# Minibinder design against a TACK group phosphoesterase

The target was a phosphoesterase from the TACK group, possibly a single domain of it.

Target sequence: MARRLLGLISDTHDNLKAVDQALKIFKDYNVKLILHAGDWVAPFTLKRLAQAGIKIIGVFGNNDGEKRLLLEFAKKFNVDLNTEIATININDKNIALIHGTSSIIVEALARSNMFDVVVYGHTHKKELRRIGKTLLINPGEACGYLSGEATVAILDVETIDVKFLTLNV

Starting binder: QITEEEFVEAMFEIYREEYADFQRESASSGGSDDDDRREFIRMMRRSFVRNADRLFGIDGSEAFDVILEEILNQ

All structures and binding changes here were predicted by computer, and none was measured.

## The second helix, opposite target Asn63

Round 1 combined Arg54Leu and Leu55Gln in the binder's second helix and was expected to hurt binding badly. Position 54 moved from the target's Asn63 to His13, while position 55 kept target Tyr145 but lost Leu146. The binder's N-terminal loop also lost its backbone hydrogen bond to Tyr145. A polar glutamine may have suited this hydrophobic patch poorly. The start remained the running best.

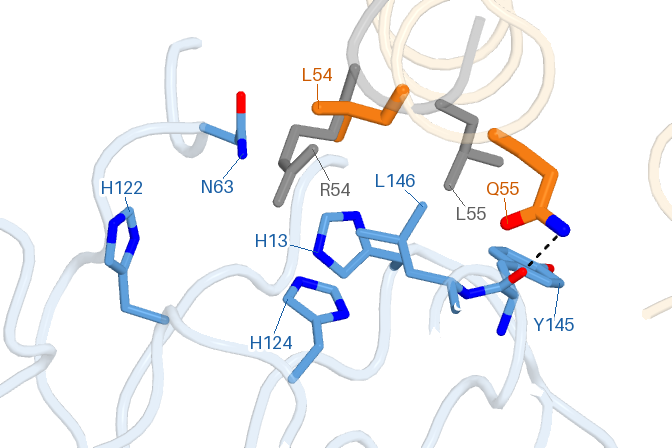
Arg54Leu and Leu55Gln near target His13, Asn63, Tyr145 and Leu146, with old side chains gray, new ones orange and target residues blue. Dashes in these pictures mark polar contacts in a single prediction; a bond that most other predictions lack is treated as absent in the text.

Glu25Ser and Arg50Lys, in round 2, were expected to hurt and were dropped. In the first helix, serine gave up Glu25's salt bridge to target Lys47. Lys50 lay against target Val41 and Asn63 just as arginine had, making the lost charge pair the more visible explanation.

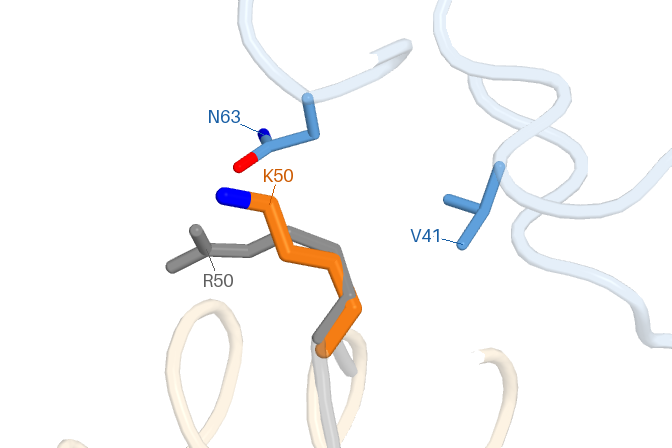
Arg50Lys beside target Val41 and Asn63.

## The first helix, opposite target Leu16 and Arg48

Round 3 tried Met11Tyr and Glu18Arg, which were expected to hurt and were not kept. Tyr11 improved on methionine's glancing contacts, hydrogen-bonding to the target's His13 backbone and resting on Tyr145. Arg18, however, replaced a salt bridge to target Arg48 with a likely repulsion, and the N-terminal backbone bond again disappeared.

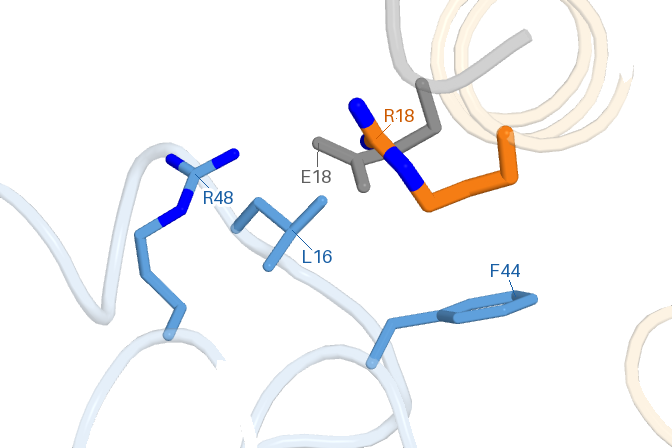
Glu18Arg with target Leu16, Phe44 and Arg48.

For Ile2Met, Glu18Ser and Met44Phe in round 4, the expectation was a large loss, so the start stood. Met2, in the N-terminal loop, still touched target Tyr145 but lacked the backbone bond. Ser18 traded target Leu16 and Arg48 for Phe44, and the binder's new phenylalanine merely preserved methionine's contact with that same ring. The damage could have come from several places.

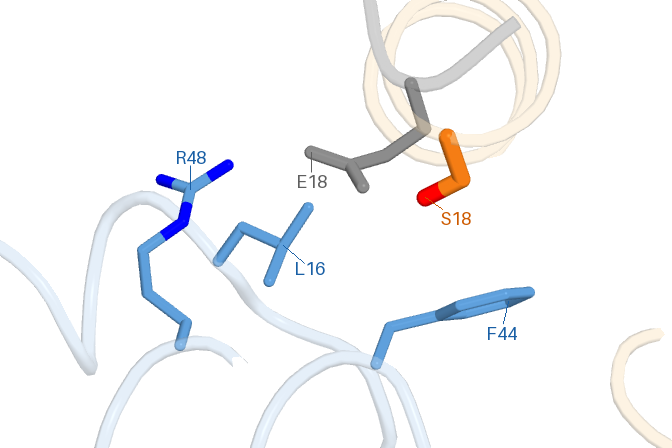
Glu18Ser with target Leu16, Phe44 and Arg48.

## Around target His13 and His124

Round 5 introduced Glu6Arg and Arg54Phe, and the pair was expected to help. Position 6, in the first helix, had no lasting target contact in either form. Where Arg54 had touched only target Asn63, phenylalanine also reached His13, His124 and Leu146. A flat ring settling among histidines and a leucine was the likelier source of the gain, although it was never tested alone. This design became the running best.

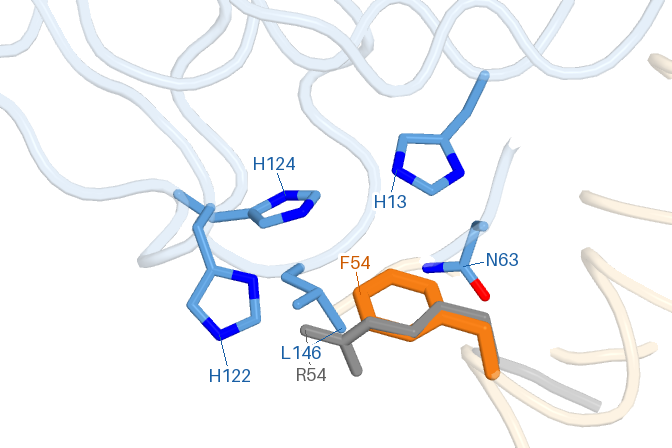
Arg54Phe among target His13, Asn63, His122, His124 and Leu146.

Ile2Thr with Leu55Phe, in round 6, was expected to hurt severely and was discarded. Phe55 added target His13, His124 and Cys143 to leucine's contacts, but Thr2 lost both the packing and the backbone bond with target Tyr145. The extra ring may have crowded the loop out, or threonine may have been too small and polar to hold it.

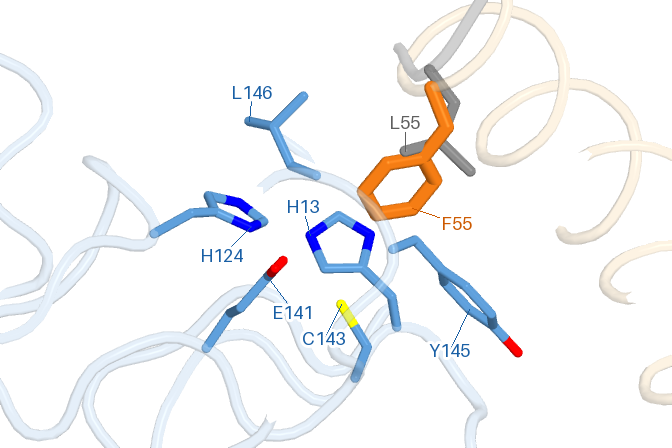
Leu55Phe among target His13, His124, Cys143, Tyr145 and Leu146.

## Target Phe44 and Glu66

In round 7, Glu18Tyr and Arg46Asp were expected to hurt greatly, leaving the running best unchanged. Tyr18 exchanged the salt bridge to target Arg48 for a hydrogen bond to the Asp14 backbone. In the second helix, Arg46 had paired with target Glu66, whereas aspartate set one negative charge against another, a plausible cause of the loss.

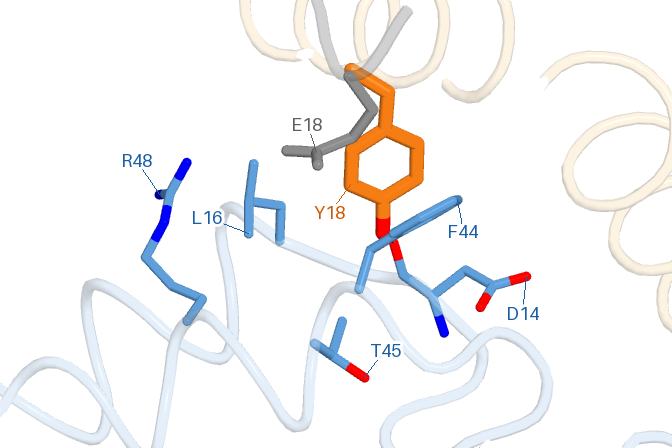
Glu18Tyr with target Asp14, Leu16, Phe44 and Arg48.

Round 8 made three mutations, Gln1Phe, Met44Tyr and Arg46His, that were expected to hurt sharply and were rejected. Phe1 kept the terminal contact with target Leu146, and Tyr44 met target Phe44 more fully than methionine had. His46 touched target Gly65 and replaced the Glu66 salt bridge with a hydrogen bond. These modest shifts did not explain so large a drop.

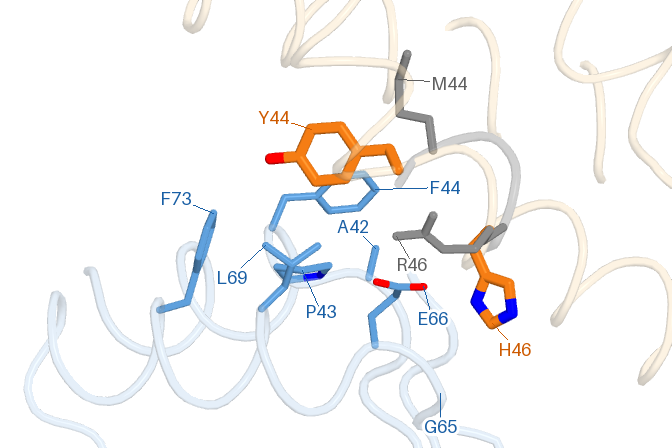
Arg46His and Met44Tyr near target Phe44, Gly65, Glu66 and Leu69.

## Target Asp14 and the neighbouring loops

Glu18Val and Asn51Phe followed in round 9 and were expected to hurt heavily, so neither was retained. Val18 lost target Leu16 and Arg48, keeping only Phe44. In the second helix, Asn51 had hydrogen-bonded to target His13 and Asp14. Phenylalanine leaned on His13 and Tyr145 but could not make those bonds, probably leaving polar target groups unsatisfied.

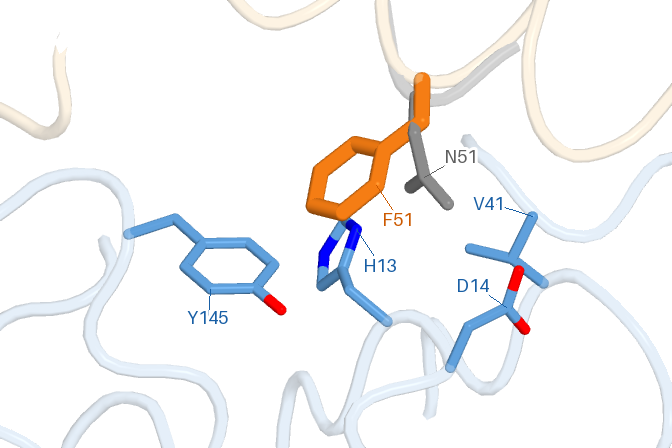
Asn51Phe with target His13, Asp14, Val41 and Tyr145.

Round 10, Met11Val with Glu39Gln, was expected to hurt and was set aside. Valine appeared too short to reach target Asp14 and Tyr145 as methionine had. Neutral Gln39, in the second helix, lost a salt bridge to target Arg68. Neither new residue held a contact.

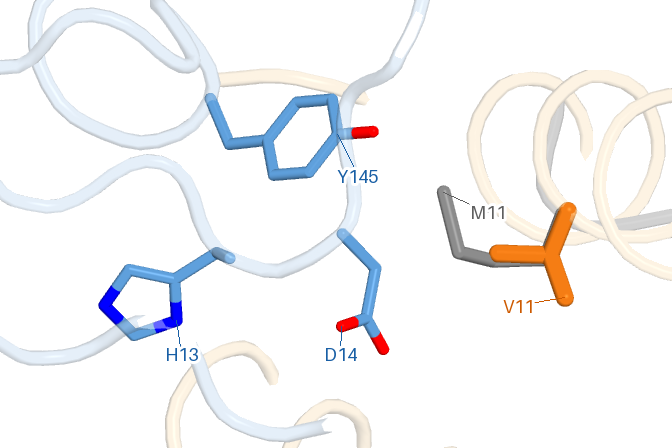
Met11Val near target His13, Asp14 and Tyr145.

Together, Ala10Leu, Tyr15Phe and Arg46Tyr in round 11 were expected to help. In the first helix, Leu10 reached target Tyr145, which alanine had not, while Phe15 gave up tyrosine's hydrogen bond to target Asp14. Tyr46 lost the salt bridge but lay across target Val41, Ala42 and Glu66 and hydrogen-bonded to the backbone of Gly65 and Glu66. A ring long enough to cover this surface and anchor its hydroxyl may have offered what aspartate and histidine could not, though Leu10 could also have contributed. All three mutations entered the running best.

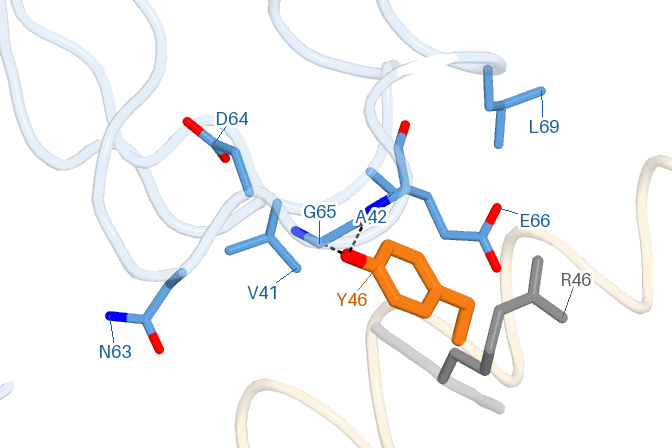
Arg46Tyr with target Val41, Ala42, Gly65 and Glu66.

A large loss was expected from round 12's Gln1Ile and Ser47Ile, which were not carried forward. Ile1 still touched target Leu146 but lost the backbone bond that Gln1 had by then formed with it. In the second helix, Ile47 added target Ala42 and Phe44 while giving up serine's hydrogen bond to Asp14. Binder Asn51 also lost its bond to the target's His13 backbone, suggesting that the added bulk disturbed a snug polar site.

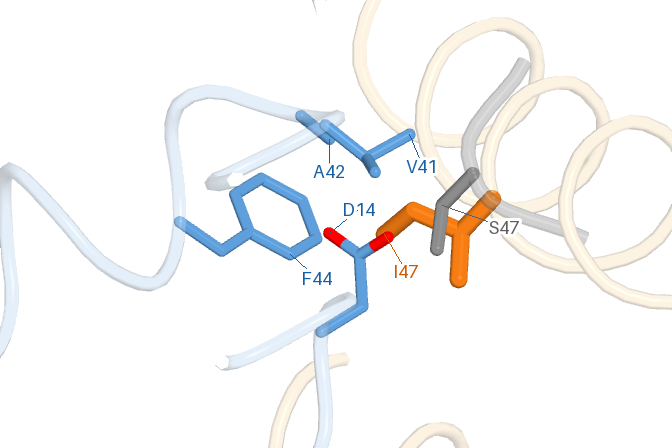
Ser47Ile with target Asp14, Val41, Ala42 and Phe44.

## The charged rim and adjacent contacts

Round 13 brought Glu13Lys, Glu39Leu and Arg50Gln, which were expected to make little difference and were not adopted. Before and after, position 13 in the first helix only brushed target Lys17, and position 39 only grazed target Leu69. Gln50 preserved arginine's contact with target Val41 and hydrogen bond to Asn63, so a positive charge seemed unnecessary there.

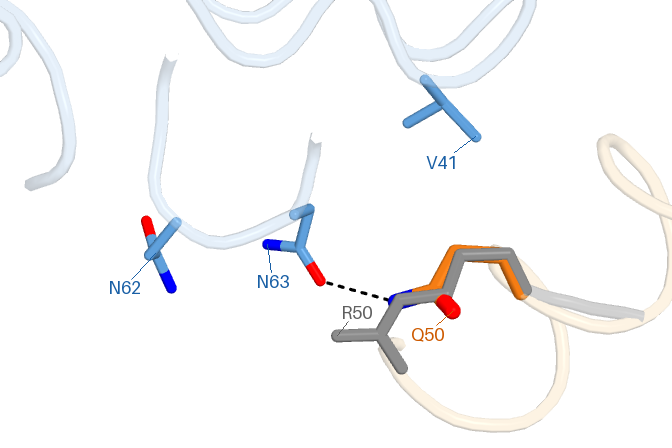
Arg50Gln with target Val41, Asn62 and Asn63.

Glu18Asn, Asp21Asn and Glu39Arg, in round 14, were expected neither to help nor to hurt, and the running best stayed. Asn18 kept target Leu16 but lost the Arg48 salt bridge. Nearby, previously unengaged position 21 just reached Arg48, and Arg39 gained a salt bridge to target Glu72. Either the changes offset each other or the Arg48 pairing mattered little, so its loss alone was a doubtful explanation for earlier setbacks.

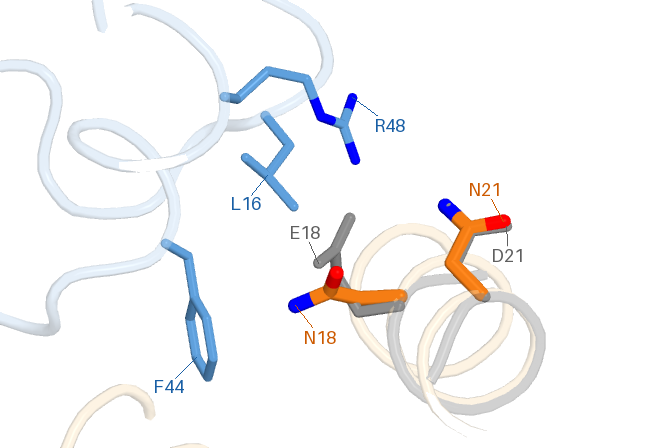
Glu18Asn and Asp21Asn near target Leu16, Phe44 and Arg48.

Round 15 tested Glu18Phe, Ser47Tyr and Phe54Tyr, a set expected to hurt considerably and not kept. Phe18 traded the target's Arg48 for Asp14 and Phe44. Tyr47 spread over target Val41 through Phe44 and Glu66 but, like isoleucine, lost the Asp14 hydrogen bond. Tyr54 lost target His124 and Leu146, perhaps because its hydroxyl did not fit. The wider contacts did not compensate.

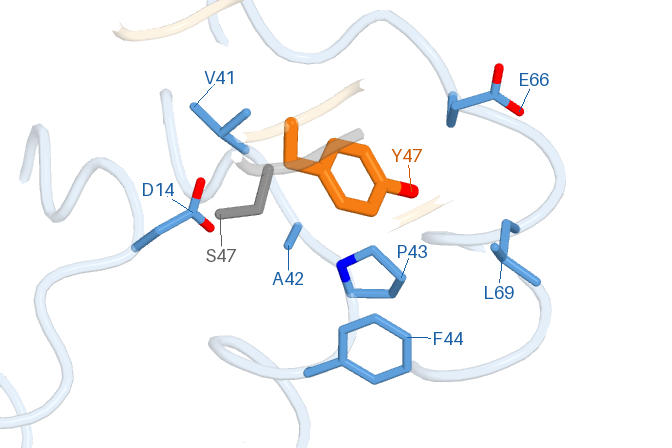
Ser47Tyr among target Asp14, Val41, Ala42, Pro43, Phe44 and Glu66.

With Asp21Glu and Ala63Val in round 16, binding was expected to stay about level, and the running best was unchanged. Neither position 21 nor position 63, in the third helix, engaged the target steadily before or after.

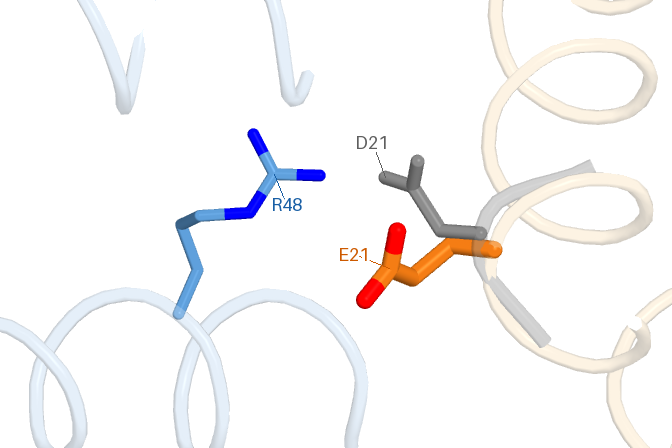
Asp21Glu near target Arg48.

## The interface as a whole

The best design came from round 11 and carried Glu6Arg, Ala10Leu, Tyr15Phe, Arg46Tyr and Arg54Phe. It was expected to bind far better than the start, and its interface was predicted with confidence.

Final binder: QITEERFVELMFEIFREEYADFQRESASSGGSDDDDRREFIRMMRYSFVRNADFLFGIDGSEAFDVILEEILNQ

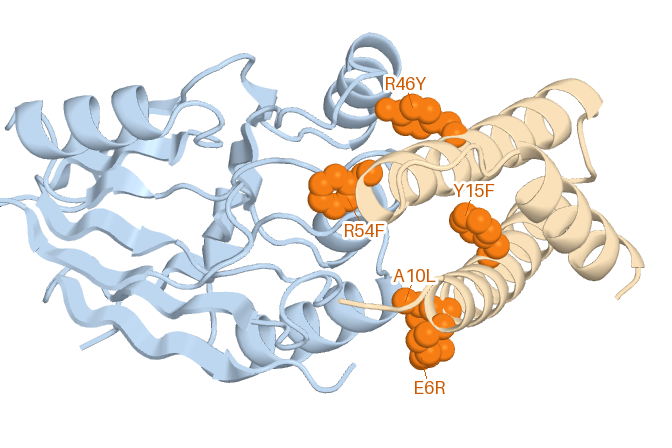
The final complex, with the target pale blue, the binder pale orange and side chains that differ from the start as orange spheres.

Every round changed several residues, so preferences at single positions remained inferences. The predictions favored two aromatic anchors on the binder: Phe54 against target His13, His124 and Leu146, and Tyr46 bonded to the target's Gly65 and Glu66 backbone. They favored hydrophobic Ile2, Phe7, Leu10 and Leu55 around target Tyr145, with the N-terminal backbone bonds intact. Binder Met43, never varied, covered target Pro43, Phe44, Leu69 and Phe73.

At the polar centre, the predictions favored small hydrogen-bonding side chains, Ser47 and Asn51, facing target Asp14 and His13. Position 50 accepted arginine or glutamine, position 18 glutamate or asparagine, and Glu25 seemed worth keeping opposite target Lys47. Positions 13, 21, 39 and 63 looked tolerant in the final background. The modelled results argued against bulky residues at 47 and 51, like charges facing target Arg48 or Glu66, and mutations that loosened the binder's N-terminal loop.